# Design review: a minibinder against a phage head-tail adapter protein

The surface covered on the target, a phage head-tail adapter protein, was a continuous stretch of chain, part helix and part loop, in which hydrophobic side chains lay among charged and polar ones. The binder was a helical miniprotein of 84 residues.

Target sequence, possibly one domain of the protein: MIQDFFCNTIKLLKREELVSYQDGIPKKTYKETTKEVPCRVGKLNLKDFKDLQFLSKIADVDILTRKLFTSAECPLEVKDQLIWEGKTYKVIYVYEAQAKAGVHHKRSFIQLVE

Starting binder: SELDEVKRRIDEATSPDEVLDLLGELVALLIHAAKKGTLRRSELIEILRFGVRKYESVSSDEEAVREVRNFFPSFLVNIWPQFQ

This is the structural model for those sequences.
């Protein structure tokens, strides 16, 4: 059932902060990890552009912008990067939505990174 | 052109959901054209009218039709000038 709605898979790139101490001074480093996430990727329809207009993000959109549906538990955040079909995308907006049946999900807009 | 192809697909479409998807593709192409300065205002208006008329012809959902009717004038007034 859920697999029928999430027919795609992305690799979500997460940056984990690692803190160590050198001579008593905290030193921050970052480790990039990937997380495979079930999802659905689609082209924007007209209602998506209405939402982007409301959010003042429509100027950032092009023909390569996609919408992304994931579970509500997905740790997707604005400015995160992800890989889909071998291409890197940047998350430009994340909206947590609730259907009439109370099904929580995230709806995001992602933009291809050159 | 991609714009002519999307207009053709819109003209051939028969379901409201299909037309909504194609209107999204149309808007993306119009924004691209606006950024490049390759589209005249009169051409924009004709394309927007075409899109609205098509959605009206395939949908019986009055609220959905009203939303489509309202989006395109708003696009012309509020969005398109940002790229000029």
């Amino acid at each position: 059932m859920i697999q029928d709605f999430f027919c795609n898979t992305i690799k979500l790139l997460k940056r984990e902060e690692l803190v160590s101490y050198q001579d008593g001074i905290p030193k921050k480093t970052y480790k990039e990890t990937t997380k495979e996430v079930p999802c659905r990727v689609g082209k924007l329809n007209l209602k998506d552009f209405k939402d982007l207009q409301f959010l003042s993000k429509i100027a950032d959109v092009d023909i390569l912008t996609r919408k992304l549906f994931t579970s509500a538990e997905c740790p997707l955040e604005v400015k995160d990067q992800l890989i889909w079909e071998g291409k890197t995308y940047k998350v430009i907006y994340v909206y947590e939505a609730q259907a009439k049946a109370g099904v929580h999900h995230k709806r995001s807009f992602i933009q291809l990174v050159e | 052109s991609e714009l002519d192809e999307v207009k053709r697909r819109i003209d051939e479409a028969t379901s409201p959901d299909e037309v909504l998807d194609l209107l999204g593709e149309l808007v993306a192409l119009l924004i691209h054209a606006a950024k490049k300065g390759t589209l005249r205002r009169s051409e924009l208006i004709e394309i927007l009218r075409f899109g609205v008329r098509k959605y009206e012809s395939v949908s019986s959902d009055e609220e959905a039709v009203r939303e489509v009717r309202n989006f395109f004038p708003s696009f012309l007034v509020n969005i398109w000038p940002q790229f000029q």

The site ran from target K43 to L64, with L46, F49, K50, Q53 and I58 to D60 in helices, and K43 to N45 and V61 to L64 in loops. All structures and binding outcomes here were computed, not measured. Each round edited the reference, meaning the best design up to that point, and was judged against it. The first reference was the starting design, which could not be placed on the target with confidence.

## Round 1: K35D

The K35D variant was predicted to be a weaker binder than the reference. The edit reversed a charge on binder helix 2 and shortened the side chain. Neither design had a reliable position on the target, so no contact could account for the loss, and K35 stayed.

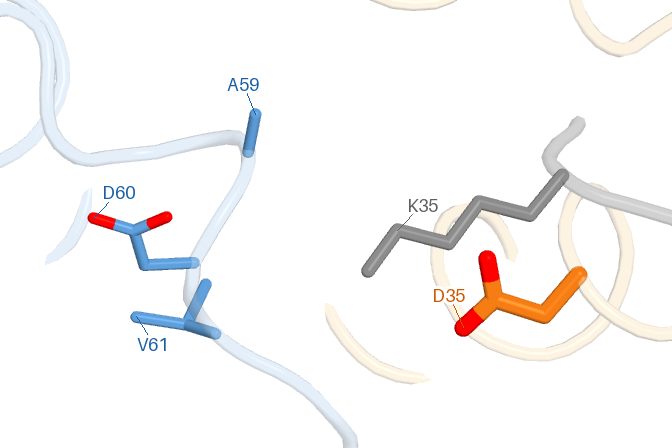
K35D near target A59, D60 and V61, with the old side chain in gray, the new one in orange and the target's residues in blue. In every panel, a dashed line is a polar contact in that particular model; the text follows the consensus of the predictions, so the two can differ.

## Round 2: F71E

Between F71E and the reference, the advantage in predicted binding went to the reference. An aromatic ring on binder helix 4 became a carboxylate, which is costly to bury. Losing hydrophobic surface may have mattered, but the placement of both designs was too uncertain to tell. F71 was kept.

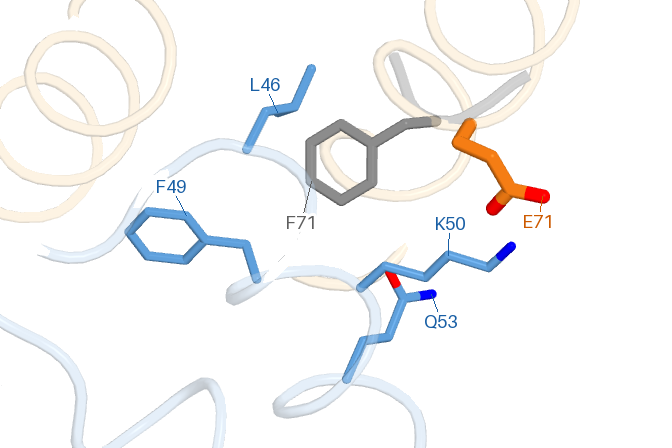
F71E beside target L46, F49, K50 and Q53.

## Round 3: E25K

All told, the E25K variant was expected to bind the target more weakly. This charge reversal on helix 2 ran from negative to positive. With no dependable pose before or after, charge repulsion was only a possible explanation, and the edit was dropped.

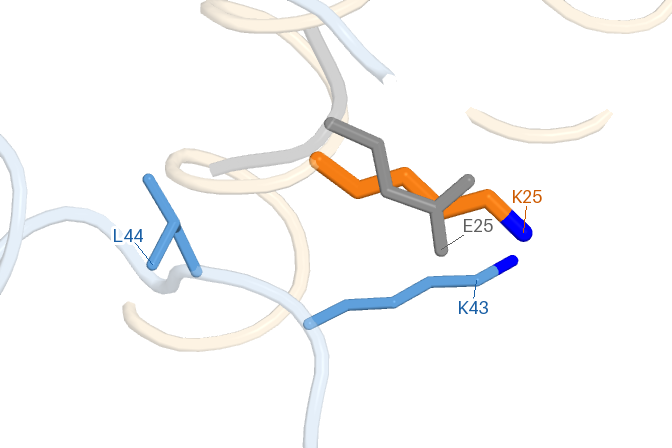
E25K with target K43 and L44.

## Round 4: K35V

The K35V variant was modelled as a weaker binder than the reference. Valine removed the charge and put a β-branched side chain, generally less comfortable in a helix, into helix 2. The binding mode remained unresolved, though losses with both aspartate and valine suggested some value in lysine's charge, reach or helical preference. The starting design remained the reference.

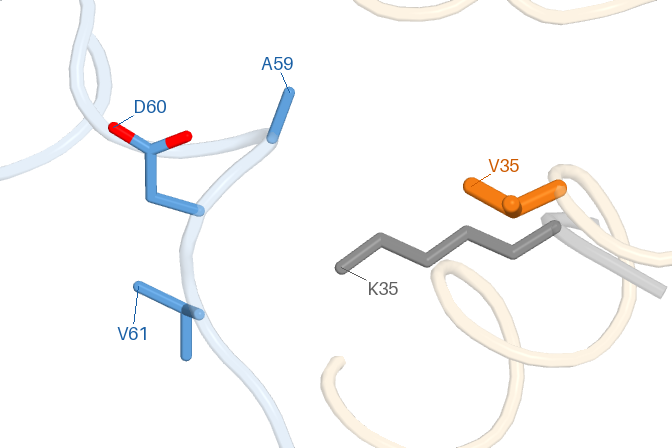
K35V alongside target A59, D60 and V61.

## Round 5: E25D

Set against the reference, E25D had the advantage in computed binding. The edit kept the negative charge on helix 2 and shortened the side chain by one methylene. Where the E25 design had lacked a settled pose, the variant had one, with D25 lying against target K43 and forming a salt bridge to it.

An acid suited this lysine, which also fitted the earlier loss with E25K. Charge alone could not explain the gain over glutamate, so the shorter side chain probably held its carboxylate in a better position. E25D became the reference.

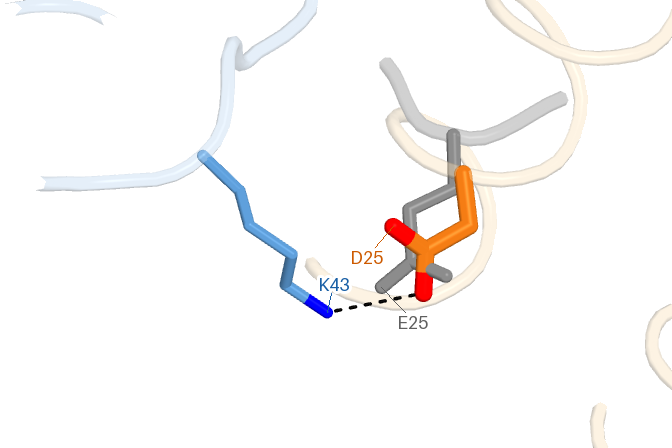
E25D next to target K43.

## Round 6: I79V

Overall, the I79V variant was predicted to hold the target more weakly. In the reference, I79 on helix 4 rested against target Q53 and I58. With valine, just one carbon smaller, the complex could no longer be modelled with confidence. The interface at this stage may have depended on isoleucine's extra reach, and I79 was retained.

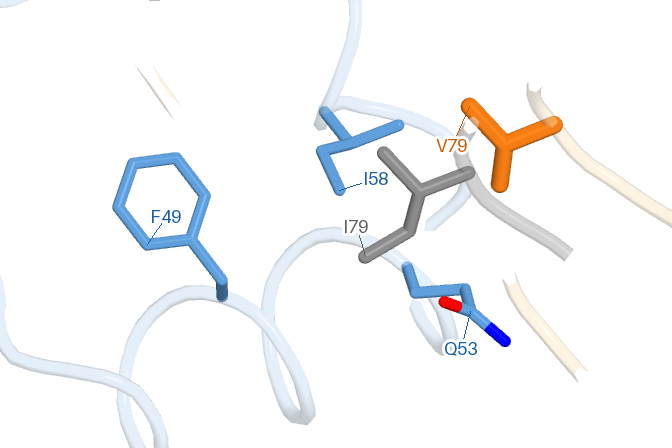
I79V with target F49, Q53 and I58.

## Round 7: D25N/F71Y

The D25N/F71Y variant was a far weaker binder than the reference in the prediction. Binder D25 had paired with target K43, and binder F71 had nestled against target L46, F49 and K50. After the edits, no reliable pose remained.

Asparagine kept roughly the shape of aspartate but lacked the charge for a salt bridge, while tyrosine added a hydroxyl to a ring in largely nonpolar surroundings. Either change, or both, could have done the damage. Neither was carried forward.

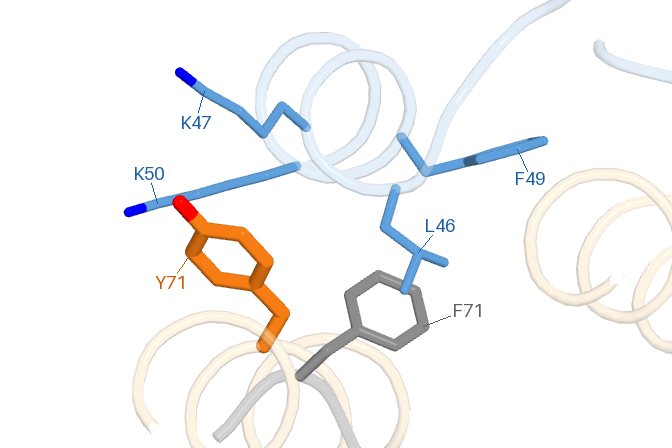
The F71Y edit among target L46, K47, F49 and K50.

## Round 8: F83N

For F83N versus the reference, modelled binding favored the reference. F83, in the loop at the binder's C-terminal end, had leaned on target A59, whereas asparagine found no lasting partner. Helix 4 contacts also shifted: binder F75 gained a backbone hydrogen bond to target Q53 and contact with target I58, binder N78 hydrogen-bonded to that same glutamine, and binder I79 lost touch with it.

The new contacts apparently did not repay the lost packing, and the edit was set aside.

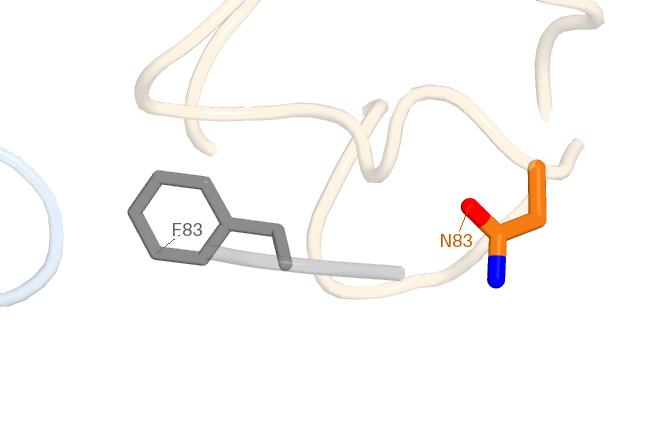
F83N, with the old binder superimposed on the new pose and no target residue near enough to draw.

## Round 9: A28G/S74V

Taken together, A28G/S74V was predicted to bind the target far more strongly. A28 on helix 2 had touched target F49 and I63; as glycine, this residue formed a backbone-to-backbone hydrogen bond with target I63. On helix 4, S74 had made no consistent contact, while V74 packed against target Q53.

Helix 2 also engaged target D62, through packing from binder I31, a hydrogen bond from H32 and a salt bridge from K35. Binder I79 and F83 gave up their contacts with target Q53 and A59, respectively.

Glycine usually costs helix stability, but here removing a methyl group plausibly let the target loop come close enough to bond. Valine may have helped by offering nonpolar surface to the glutamine's side chain. Their contributions could not be separated, and both edits entered the reference alongside E25D.

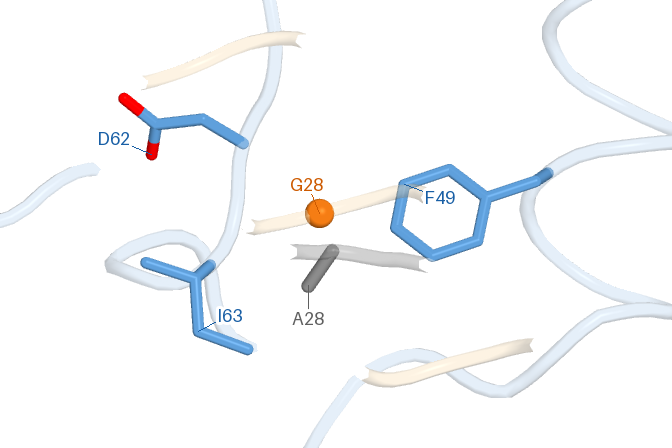
The A28G edit beside target F49, D62 and I63.

## Round 10: F71I

The F71I variant was computed to be a much weaker binder than the reference. Binder F71 had contacted target L46, F49, K50, Q53 and I58, with a backbone hydrogen bond to Q53. With isoleucine, the binder's placement became uncertain.

Hydrophobicity alone therefore seemed insufficient, perhaps because a shorter, branched side chain could not span the patch as a flat ring did. The losses with glutamate and, in a paired edit, tyrosine were also consistent with a preference for a nonpolar aromatic. F71 stayed.

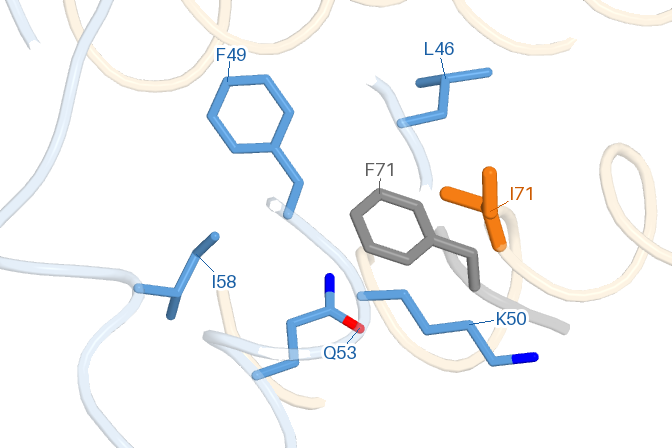
F71I among target L46, F49, K50, Q53 and I58.

## Round 11: G24A

Comparing G24A with the reference gave the advantage in predicted binding to the variant. G24 on helix 2 had only grazed target N45, L46 and F49, whereas alanine sat against N45 and F49. Binder D25 gained contact with target I63, and binder D21 lost a salt bridge to target K43.

The methyl group probably filled a small gap, and it may also have steadied the helix, together outweighing the lost charge pair. G24A joined the reference.

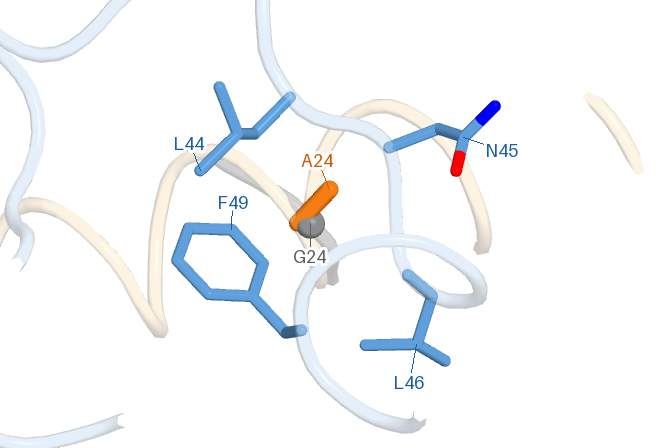
G24A facing target L44, N45, L46 and F49.

## Round 12: G28A/S42Y

All told, the G28A/S42Y variant was expected to bind far more weakly. The restored alanine touched target I63, but the backbone hydrogen bond was gone. Binder D25 also lost its contact with I63, and target D62 lost the packing from binder I31 and the hydrogen bond from H32. In exchange, binder L23 reached target L46 and binder K35 bonded to the backbone of target V61.

Position 42, on binder helix 3, had no stable contact as either serine or tyrosine. The likelier cause was thus the methyl at position 28 holding the target loop away, although an indirect effect of S42Y could not be excluded. Both edits were dropped.

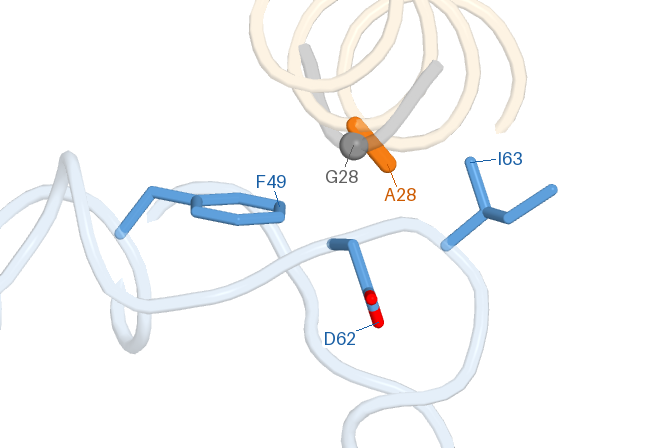
The G28A edit with target F49, D62 and I63.

## Round 13: V74R/F75I

The V74R/F75I variant was predicted to be a far weaker binder than the reference. On helix 4, V74 had rested on target Q53, while F75 had made a backbone hydrogen bond to that residue and covered target I58. The variant had no trustworthy pose.

Arginine brought length and charge to a compact contact, and isoleucine removed an aromatic ring. Either might have unseated the helix, but neither was tested alone. The reference was unchanged.

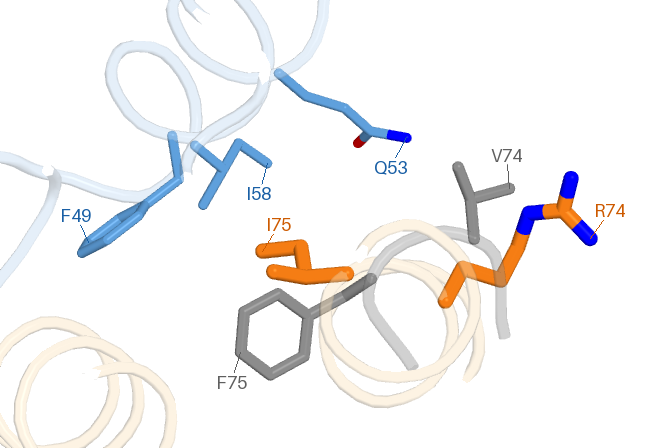
V74R/F75I near target F49, Q53 and I58.

## Round 14: L44I

Between L44I and the reference, computed binding favored the reference by a wide margin. This binder position, on helix 3, made no persistent target contact with either side chain. Even so, binder H32 lost its packing against target I63, and binder K35 traded its salt bridge with target D62 for hydrogen bonds to the backbone of target A59 and V61.

Direct contacts did not explain the result. Branching closer to the backbone may have disturbed the binder's own packing and shifted helix 2. The leucine was kept.

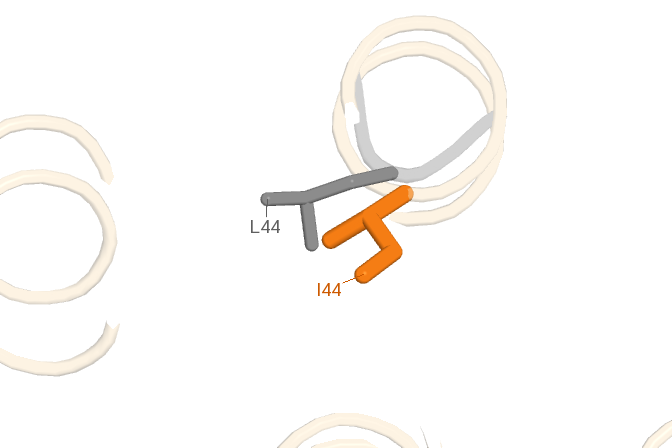
L44I in the binder, with no target residue close enough to appear.

## Round 15: V27L

On balance, the V27L variant was modelled to bind the target much more weakly. Both valine and leucine at this helix 2 position touched target F49. The difference appeared at binder F71, which lost its backbone hydrogen bond to target Q53 and its contact with target I58.

Since binder positions 27 and 71 both met target F49, the larger leucine may have crowded that junction and displaced helix 4. V27 was retained.

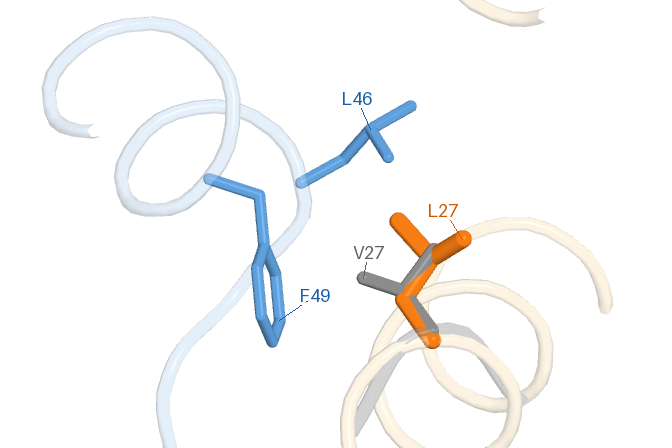
V27L beside target L46 and F49.

## Round 16: T38S

The T38S variant was about the same as the reference in predicted binding. The edit removed a methyl group from a binder loop while keeping the hydroxyl. Neither residue engaged the target consistently, which fitted the lack of a clear effect, and T38 stayed.

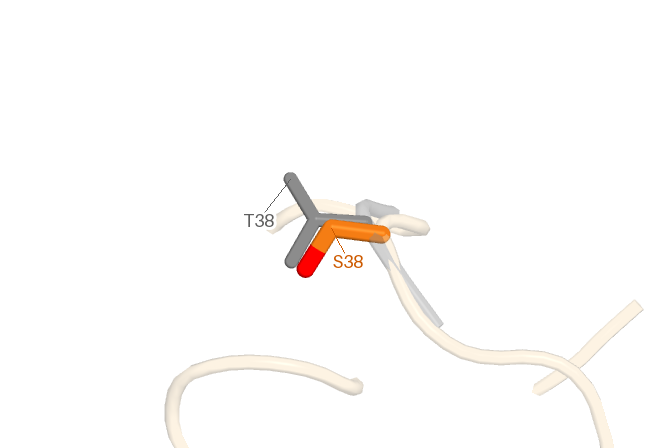
T38S, with no target residue within drawing distance.

## The best design

The best design was the reference established in round 11, carrying G24A/E25D/A28G/S74V. It was predicted to bind far more strongly than the starting design, with a confidently modelled interface.

Final binder: SELDEVKRRIDEATSPDEVLDLLADLVGLLIHAAKKGTLRRSELIEILRFGVRKYESVSSDEEAVREVRNFFPVFLVNIWPQFQ

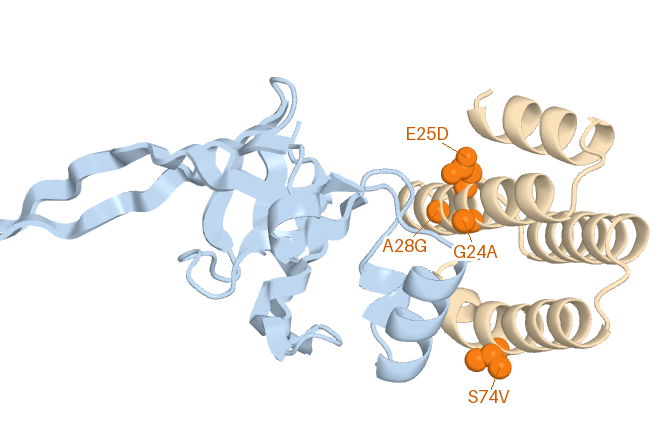
The whole final complex, with the target in pale blue, the binder in pale orange and the side chains that differ from the start as orange spheres.

## What this target wanted from a binder

The predictions favored an interface carried by binder helices 2 and 4. On helix 2, they favored closely fitted small side chains: alanine at 24 against target N45 and F49, valine at 27 against target F49, and probably glycine at 28, whose backbone bonded to that of target I63. Binder L29 added nonpolar contact with target I63, and binder I31 spanned target F49, I58, A59, V61 and D62. Polar pairs flanked this packing, with a short acid, binder D25, meeting target K43 at one end, and binder H32 and K35 meeting target D62 at the other.

On helix 4, the predictions favored phenylalanine at 71 across target L46, F49, K50, Q53 and I58. Binder V74 and F75 extended that cover over target Q53 and I58, though the evidence for them, as for G28, came only from paired edits.

The predictions disfavored lysine or the longer glutamate at binder position 25, extra bulk at 27 and probably 28, and every replacement tried for F71. Replacing K35, I79 or F83 also lowered predicted binding in the earlier designs where it was tried. Even a conservative swap without direct target contact, binder L44I, carried a large predicted cost, which argued for preserving the binder's own packing along with its binding face.